# Shaping a nanobody against the Myosin-1 TH1 domain

The starting design is a nanobody modelled with its three binding loops, the CDRs, and part of its framework against the TH1 domain of Myosin-1 from Aspergillus fumigatus. All structures and effects on binding described here come from computation, with no experiment behind them.

Target sequence: RRRMSLLGSRRFLGDYIGVGNKGGPGEMVRNGAGISGSEEILFSCRGEVLVSKFGRSSKPAPRILALTNRHVYIIAQNLVNNQLVISSERTIPIGAIKAVGASNLKDDWFSIVVGSPQEPDPLVNCVFKTEFFTHLNNALRGQLNLKIADHIEYNKKPGKLATVKVVKDPAVARDDSYKSGTIHTGPGEPA

Starting nanobody: EVQLVESGGGLVQPGGSLTLSCAASGFTFSSYPMAWYRQAPGKKRELVAGIETSGDTDYDDSVKGRFTISRDNAKNSVYLQMNSLRAEDTAVYYCARFLSAYTPPEYAVWGQGTLVTVSS

Predicted starting complex, target first:
């Protein structure tokens, strides 16, 4: 294990879940997600993904985000008949990613723009989003199309690009919240 | 050709039970999420319950605790056990196959439906 640098540039731990580790919970996640032994684990974290299953209203749900040198994985853990079931709900080749979108505010949300003919683009909340972007950009040899704006773009369904507004909301004290196509983030604290 | 055939609908009194079945053919059943929807007169078609390939389930709040969705991959079938039926459960019930749980319902494949009437 490489020692963390005292210079601010190396606070990136990468594999926060330990999906690259032998044994233990991280290996269970890697195997359940079907991450090949030939894939290099670059990043993993717990987060939330905006979920609209079976046409229901979208809501954030907990997921594990993993990045390898080949794919982005969005991984669910569910208890089915008292057995833990781990699966990749989305396996996205990194070459299929057209852009990532983030706001110019301090929220932890971003989109992974794929333009799938079958599924919406992921809209993800992860406190390590800058680290994820860095690893993804490196895996794409510097070719990541990062879109920073006062909103986040994503295909909310095949063929339909949508805009999620990001606004400061004094009622939101600690965590970002998603409501009806708008992300509400705290007002920001002075540096 | 993908086909979904619902059965098990009928007339039942309030408080009664019914089991709906959906027989699927023309695709690798175990690879696709399945769902039950219903449409009451004058209303939009709405989700009742969904079941993913993992066995993970999702229920509309109005049926939670009363209805149970299940699948049998060996029989290429999905079921809806409906207990404690109420008059507001009266609807045509549809089986649906999704490409993934995230695919919008307008891209799903639908059966022809089976009528459930809950009446005294």
């Amino acid at each position: 294990r490489r020692r963390m640098s005292l210079l601010g540039s190396r606070r990136f731990l990468g594999d926060y879940i330990g999906v690259g580790n032998k044994g233990g919970p991280g290996e269970m996640v890697r195997n359940g997600a079907g991450i090949s032994g030939s894939e290099e684990i670059l990043f993993s974290c717990r987060g939330e993904v905006l979920v609209s299953k079976f046409g229901r209203s979208s809501k954030p749900a907990p997921r594990i985000l993993a990045l390898t040198n080949r794919h982005v994985y969005i991984i669910a853990q569910n208890l089915v008949n008292n057995q833990l079931v781990i699966s990749s709900e989305r396996t996205i080749p990194i070459g299929a990613i057209k852009a990532v979108g983030a706001s110019n505010l301090k929220d932890d949300w971003f989109s992974i723009v794929v333009g799938s003919p079958q599924e919406p683009d992921p809209l993800v909340n992860c406190v390590f989003k800058t680290e994820f972007f860095t690893h993804l950009n490196n895996a794409l040899r510097g070719q990541l199309n990062l879109k920073i704006a006062d909103h986040i773009e994503y295909n909310k369904k095949p063929g339909k690009l949508a805009t999620v507004k990001v606004v400061k909301d004094p009622a939101v004290a600690r965590d970002d919240s998603y409501k009806s196509g708008t992300i509400h983030t705290g007002p920001g604290e002075p540096a | 050709e993908v086909q979904l055939v619902e059965s098990g609908g009928g007339l039942v009194q309030p408080g009664g039970s019914l089991t709906l079945s959906c027989a699927a053919s023309g695709f690798t059943f175990s690879s696709y999420p399945m769902a039950w929807y219903r449409q009451a007169p004058g209303k939009k078609r709405e989700l009742v319950a969904g079941i993913e390939t993992s066995g993970d389930t999702d229920y509309d709040d109005s049926v939670k605790g009363r209805f149970t969705i299940s699948r049998d991959n060996a029989k290429n079938s999905v079921y809806l056990q409906m207990n404690s039926l109420r008059a507001e459960d009266t609807a045509v019930y549809y089986c649906a196959r999704f490409l993934s749980a995230y695919t919008p319902p307008e891209y799903a494949v639908w059966g022809q439906g089976t009528l459930v009437t809950v009446s005294s």

Residues are numbered sequentially along each chain, without an antibody numbering scheme.

The nanobody cups a target loop bearing Lys53, Phe54, Gly55 and Arg56. Binder Pro33, Ala35, Leu47, Glu52, Phe98 and Ala101 surround the phenylalanine, while binder Tyr37 and the backbone of Ala101 hydrogen-bond to its backbone. Acidic side chains in CDR2 pair with the loop's lysine and arginine. CDR3 reaches further across the target, to Glu89, the loop from Gln118 to Pro120, and Lys157 and Pro158.

Each mutant is made from, and compared with, the working design, meaning the best so far. Its changes carry forward only if the modelled interface improves.

## The Phe54 pocket and the reach of CDR3

The first mutant is Gly50Val/Thr103Met. Binder Gly50, in CDR2, only grazes target Phe54, and Thr103, in CDR3, hydrogen-bonds to the backbone of target Gln118. The modelled interface deteriorates. The valine now rests against Phe54, but binder Ala35 loses its contact there, and the methionine hardly reaches Gln118. Either a crowded pocket or the missing hydrogen bond could be responsible.

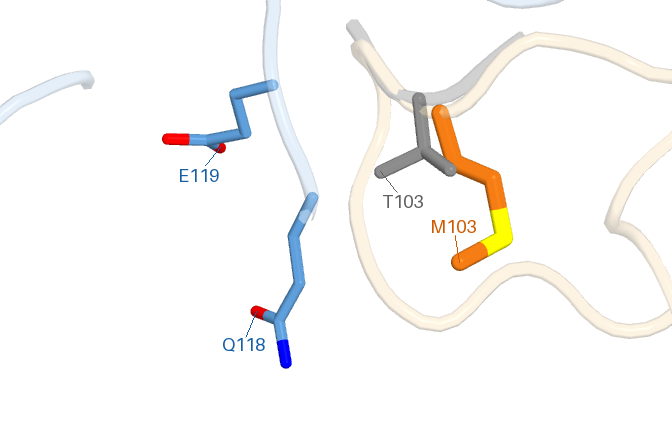
Thr103Met beside target Gln118 and Glu119, with the old side chain gray, the new one orange and target residues blue. Each close-up shows one of several predicted models, with close polar atoms joined by dashes; some don't hold up in repeat predictions, and the text doesn't count them.

Pro105Tyr replaces a CDR3 proline that lies against target Gly55. With this change the modelled interface deteriorates. The tyrosine finds no lasting partner, and binder Pro104, Glu106 and Tyr107 lose contacts with target Lys157 and Pro158. Proline restricts the backbone, so it may hold this stretch in a shape that positions its neighbours.

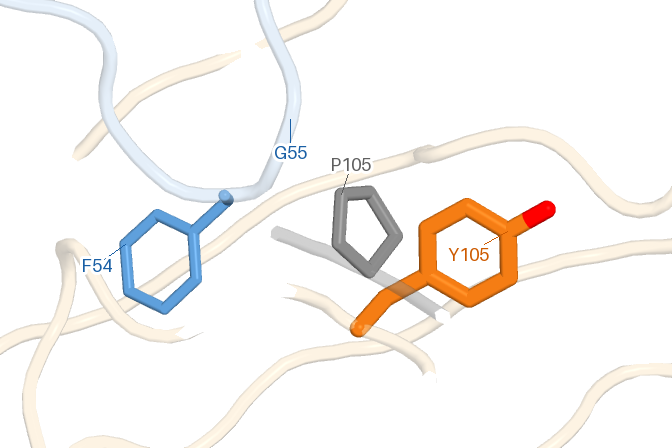
Pro105Tyr with target Phe54 and Gly55.

Next door, Glu106Gln turns the acid that forms a salt bridge with target Lys157 into a neutral amide. The modelled interface probably deteriorates. Glutamine makes no persistent contact with the target, and because it is nearly the size of glutamate, the lost charge is the likeliest explanation.

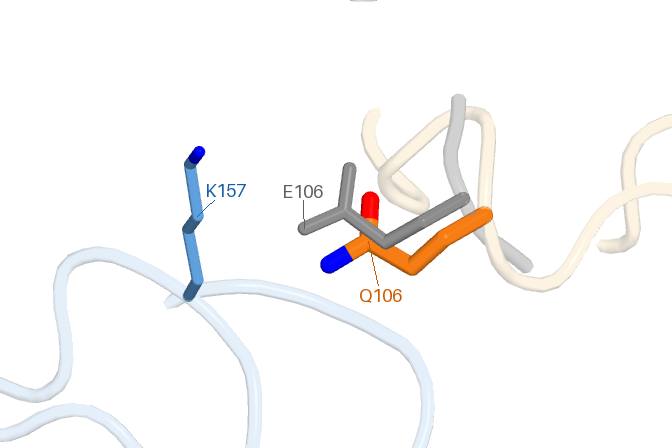
Glu106Gln with target Lys157.

Ala35Ile/Pro104Thr alters two separate patches: Ala35 in CDR1 touches target Phe54, and Pro104 in CDR3 sits against target Lys157 and Pro158. Here the modelled interface deteriorates sharply. The nanobody can no longer be placed reliably, so there are no new contacts to read. Isoleucine might overfill the pocket, or threonine might loosen the loop, but the effects cannot be separated.

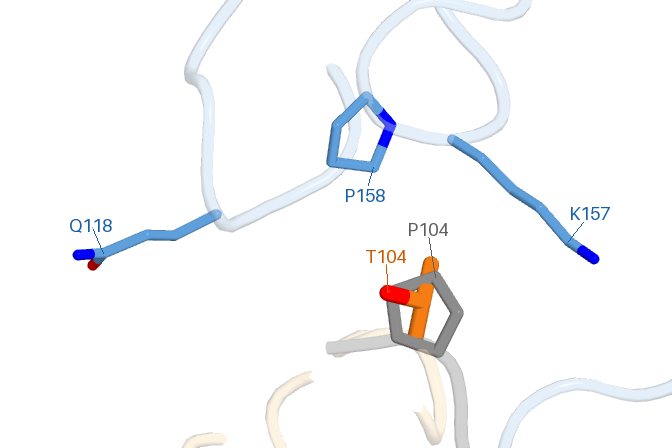
Pro104Thr with target Gln118, Lys157 and Pro158.

At the start of CDR3, Phe98Val/Leu99Asn replaces residues that lean on target Phe54 and Gln118, respectively. The result is a deterioration of the modelled interface. Both new side chains keep those partners, and the asparagine even adds a hydrogen bond to Gln118, but contacts farther along CDR3, with target Pro120 and Lys157, disappear. The new bond may not repay the loss of hydrophobic surface.

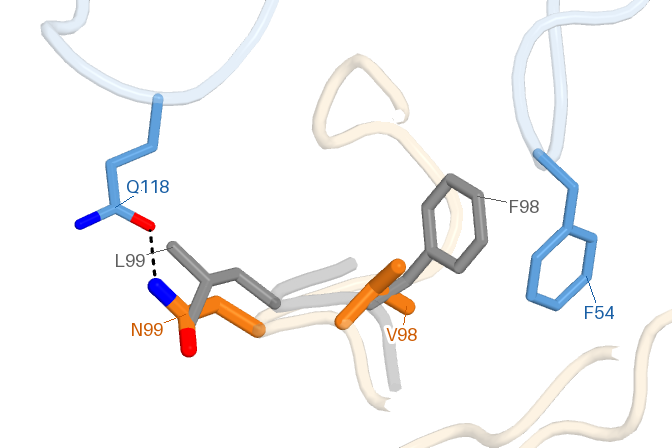
Phe98Val/Leu99Asn with target Phe54 and Gln118.

Tyr102Trp enlarges a well-connected CDR3 residue. The tyrosine nestles among target Val51, Lys53, Glu89 and Pro120 and hydrogen-bonds to target Arg63 and Glu89. The modelled interface deteriorates greatly, leaving no dependable binding geometry. Tryptophan is bulkier and lacks the hydroxyl, which may be hard to accommodate with the rest of the binder as it stands, though there are no contacts to confirm this.

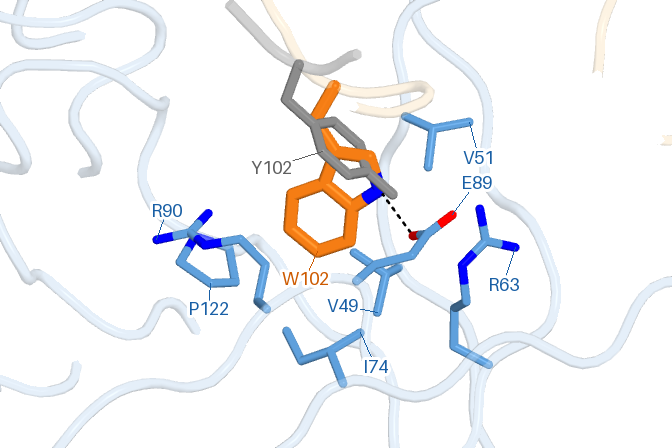
Tyr102Trp among target residues including Val51, Arg63, Glu89 and Arg90.

## CDR2 and the basic residues Lys53 and Arg56

Both changes in Ser54Asp/Asp58Glu fall in CDR2. Binder Ser54 brushes target Val80 and Val85, and binder Asp58 forms a salt bridge with target Arg56. This pair makes the modelled interface deteriorate. The new aspartate hydrogen-bonds to target Asn78 and touches Val85. The glutamate lies along target Lys53, Phe54 and Arg56 without the salt bridge, which passes to binder Asp61, while binder Lys64 comes close to the like-charged arginine. That repulsion, or placing an acid beside a valine, may be the cost.

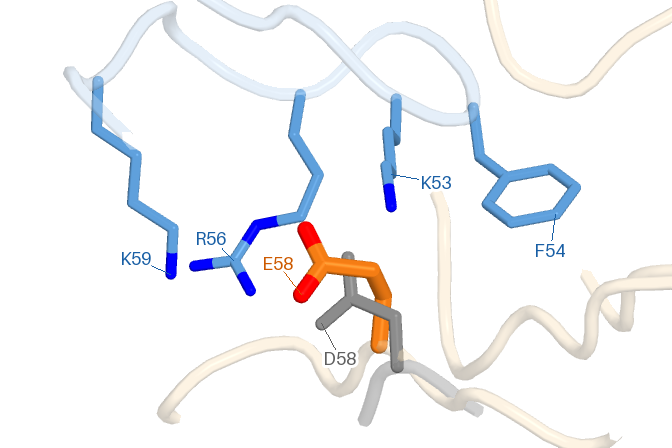
Asp58Glu with target Lys53, Phe54, Arg56 and Lys59.

Asp58Tyr/Glu106Asp changes the acids paired with target Arg56 and Lys157. Again the modelled interface deteriorates. The shorter acid at 106 keeps its salt bridge, whereas the tyrosine leaves Arg56 to lie against target Lys53 and Phe54, hydrogen-bonding to the lysine. Contacts with target Asn78 and Pro120 also lapse, and it is unclear which change does the harm.

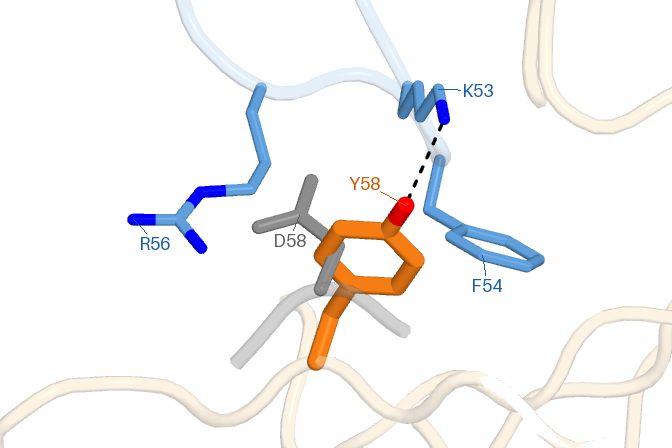
Asp58Tyr with target Lys53, Phe54 and Arg56.

Glu52Asn/Ala101Leu involves a CDR2 residue and a CDR3 residue that both touch target Lys53 and Phe54. The glutamate also forms a salt bridge with that lysine, although it sits near the negative target Glu89. The modelled interface is essentially unchanged. The asparagine only skims Phe54, while the leucine preserves the alanine's contacts, including the backbone hydrogen bond. Relief of repulsion, or the leucine's larger surface, may offset the lost salt bridge.

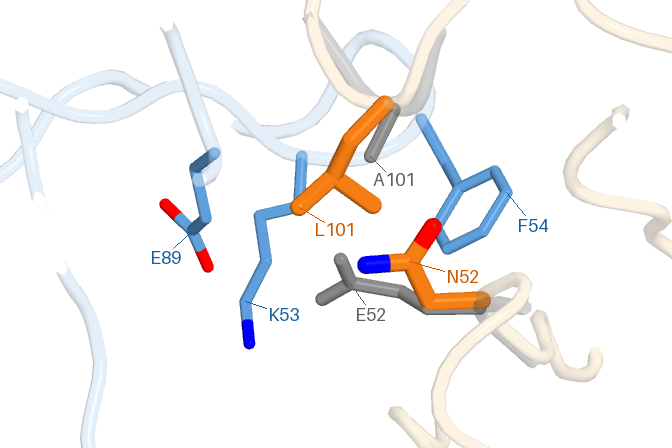
Glu52Asn/Ala101Leu with target Lys53, Phe54 and Glu89.

Asp58Trp puts a large aromatic ring in place of the acid facing target Arg56. The modelled interface holds about level. Tryptophan settles against target Lys53 and Phe54, suggesting that packing can roughly substitute for the salt bridge here. With no gain, the working design keeps its aspartate.

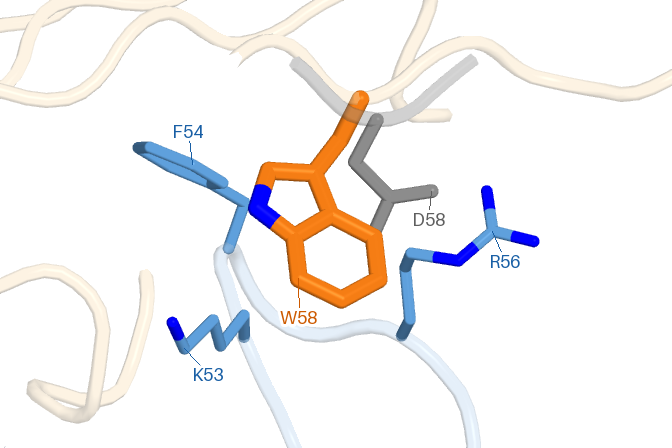
Asp58Trp with target Lys53, Phe54 and Arg56.

Glu52Ala trims away the side chain that pairs with target Lys53 and flanks Phe54. A deterioration of the modelled interface is likely, though not certain. Alanine scarcely reaches Phe54, and binder Asp56 now lies near target Glu89. The mutant seems to give up packing and a salt bridge while merely relocating the repulsion between acids.

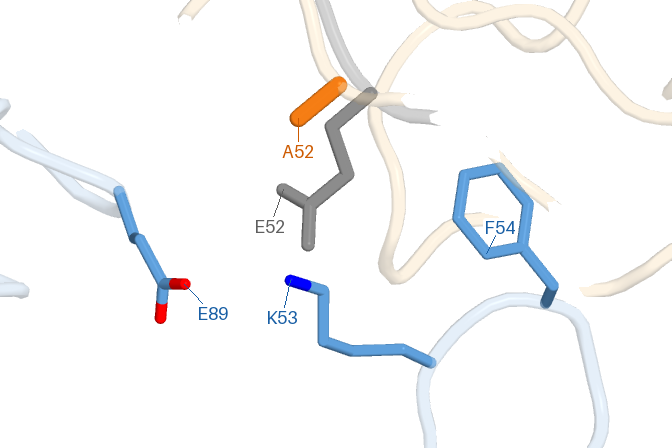
Glu52Ala with target Lys53, Phe54 and Glu89.

## Binder position 102 and the surface around Glu89

Ser54Met/Tyr102Asp combines a change at the binder's light contact with target Val80 and Val85 with replacement of the ring lying among target Val51, Glu89 and Pro120. The modelled interface deteriorates severely, and no trustworthy placement emerges. Aspartate would remove hydrophobic packing and bring a negative charge toward Glu89, a plausible cause, although the methionine may contribute.

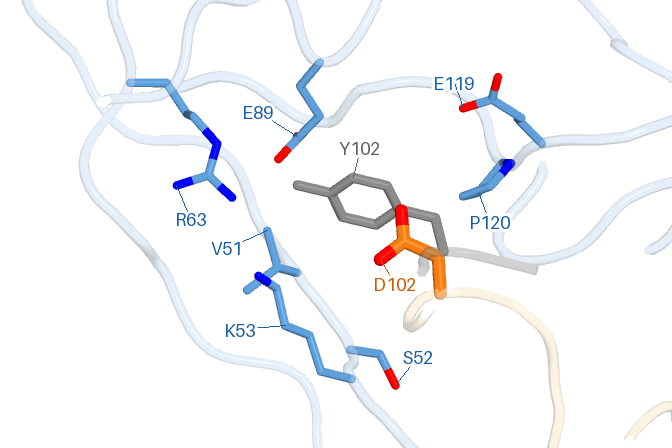
Tyr102Asp among target residues including Val51, Arg63, Glu89 and Pro120.

Asp58Glu/Tyr102Trp lengthens the acid paired with target Arg56 and enlarges the ring that hydrogen-bonds to target Arg63 and Glu89. The modelled interface improves, and this mutant becomes the working design. Binder Glu58 keeps the salt bridge and also touches target Phe54. Binder Trp102 lies against target Val49, Val51, Arg90 and Pro120 and hydrogen-bonds to Glu89.

Both changes have already appeared in poorer mutants, the tryptophan on its own. Perhaps the longer acid lets the nanobody hold Arg56 while shifting to seat the larger ring. Whatever the mechanism, the value of a side chain can depend on a residue in another loop.

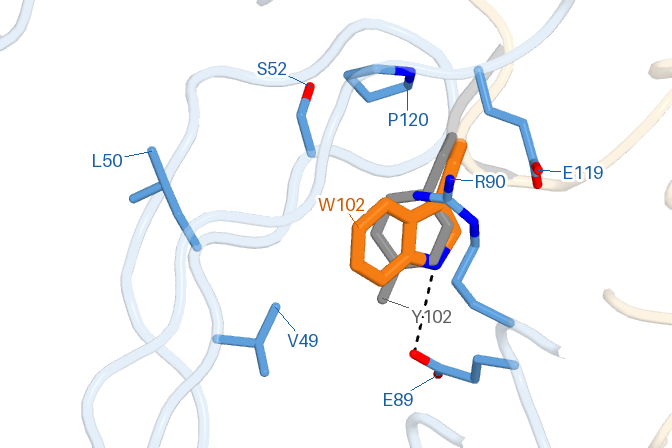
Tyr102Trp among target residues including Val49, Glu89, Arg90 and Pro120.

## Around target Lys53 and Asn78

Glu52Tyr introduces a ring where the binder's glutamate touches target Phe54 and pairs with Lys53. The modelled interface deteriorates steeply, and the nanobody's position becomes uncertain. Losing the charge is unlikely to be the whole reason, since the earlier asparagine and alanine mutants suffer much less, if at all. Tyrosine may be too bulky for this edge of the pocket.

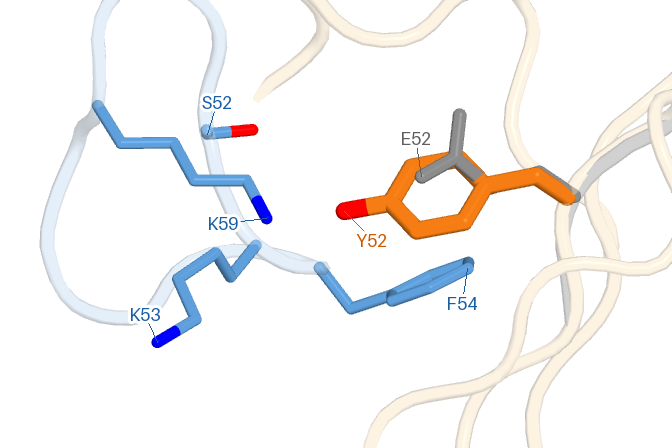
Glu52Tyr with target Ser52, Lys53, Phe54 and Lys59, the old binder laid onto the new pose.

In Asp56Ser/Ala101Met, the CDR2 aspartate being replaced pairs with target Lys53 and touches target Asn78, while the alanine sits against target Lys53 and Phe54. There is no appreciable change in the modelled interface. Serine retains only the Asn78 contact, and binder Glu58 picks up a salt bridge to Lys53. Methionine keeps the alanine's contacts and extends to target Glu89, but binder Thr103 loses its hydrogen bond. Gains and losses appear to cancel, and neither change is kept.

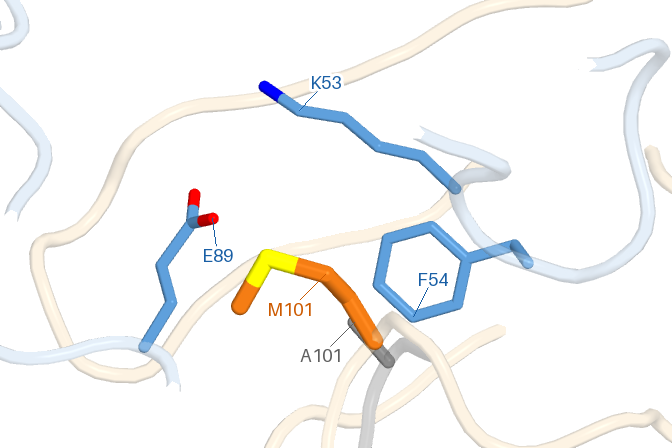
Ala101Met with target Lys53, Phe54 and Glu89.

Ala101Met alone makes the same replacement beside target Lys53 and Phe54, leaving binder Asp56 in place. Now the modelled interface deteriorates markedly. The methionine maintains its packing and backbone hydrogen bond, yet binder Glu52 stops packing against Lys53, and Asp56 loses its salt bridge as Glu58 gains one. Comparison with the previous mutant shows that serine at 56 is much preferred when methionine is present, possibly because an unpaired acid is costly at an interface.

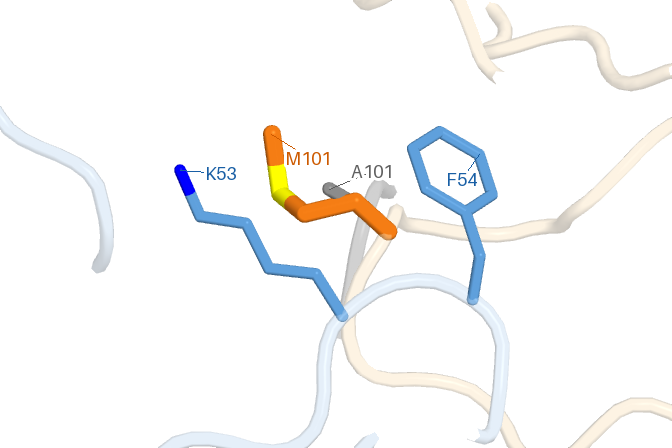
Ala101Met with target Lys53 and Phe54.

Asp56Ile exchanges that same acid, the partner of target Lys53 and Asn78, for a branched hydrophobic residue. The modelled interface improves, so Ile56 joins the working design. Isoleucine keeps the Asn78 contact and gives up the salt bridge, and the contacts alone do not explain the gain. With binder Glu52 and Glu58 nearby, the aspartate's charge may be dispensable, and a nonpolar side chain is easier to withdraw from water.

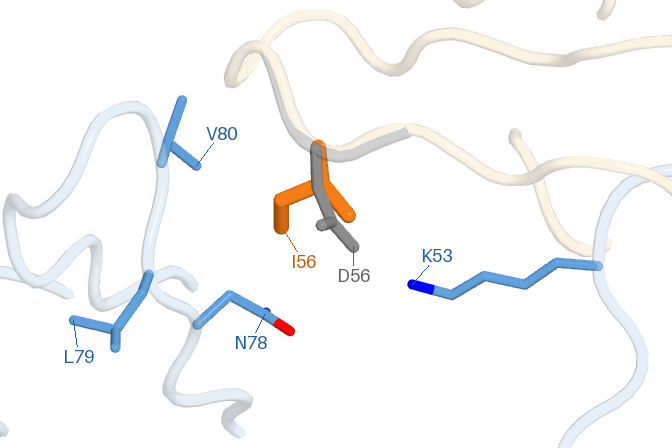
Asp56Ile with target Lys53, Asn78, Leu79 and Val80.

## CDR3 between target Glu89 and Lys157

Trp102Leu/Pro104Asp changes two CDR3 residues. In the working design the tryptophan contacts target Val49, Val51, Glu89, Arg90, Glu119 and Pro120, and the proline rests on target Lys157 and Pro158. With this pair the modelled interface improves, and both changes are kept. Leucine covers a smaller patch, made of Glu89, Arg90 and Glu119, while the aspartate lies against Lys157 and forms a salt bridge with it, alongside binder Glu106. The added charge pair may outweigh the reduced packing, but neither change is tested alone.

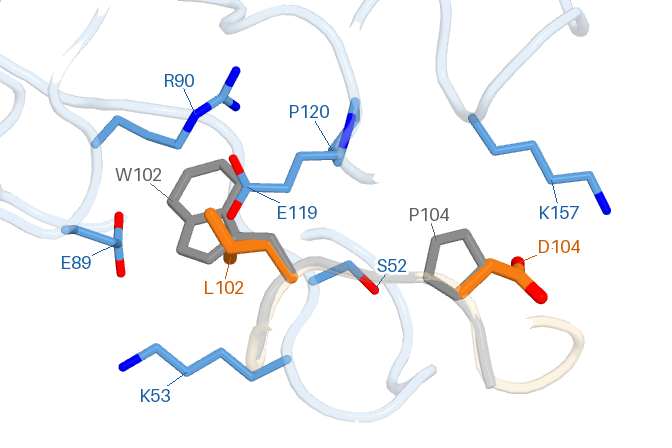
Trp102Leu/Pro104Asp with target residues including Glu89, Arg90, Glu119 and Lys157.

## The whole interface

This mutant is the best design overall, differing from the start by Asp56Ile/Asp58Glu/Tyr102Leu/Pro104Asp. Its modelled interface is greatly improved over the original and is predicted with confidence.

Final nanobody: EVQLVESGGGLVQPGGSLTLSCAASGFTFSSYPMAWYRQAPGKKRELVAGIETSGITEYDDSVKGRFTISRDNAKNSVYLQMNSLRAEDTAVYYCARFLSALTDPEYAVWGQGTLVTVSS

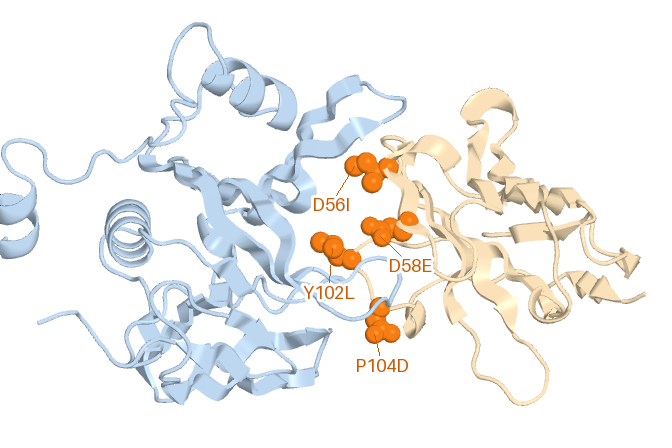
The whole final complex, with the target pale blue, the binder pale orange and side chains that differ from the start as orange spheres.

The predictions favor a binder that encloses target Phe54 in a close-fitting, largely hydrophobic pocket. Binder Pro33, Ala35, Leu47, Phe98 and Ala101 line it, and Tyr37 and Ala101 hold the target's backbone with hydrogen bonds. Small residues remain the safer choice at binder positions 35, 50 and 101, although larger ones at 101 are tolerated alongside certain CDR2 changes.

Around the pocket, the predictions favor acids facing the target's basic residues: binder Glu52 for Lys53, Glu58 and Asp61 for Arg56, and Asp104 and Glu106 for Lys157. Not every salt bridge earns its place, however, and binder position 56 does better with isoleucine against target Asn78. Binder position 102 suits a hydrophobic or aromatic side chain, with the best size depending on the rest of the design.

The changes to avoid are a bulky ring at binder position 52, replacing Pro105 with tyrosine and probably neutralizing Glu106. On the weaker evidence of paired changes, the predictions also favor keeping binder Phe98, Leu99 and Thr103, and keeping negative charge out of position 102, beside target Glu89.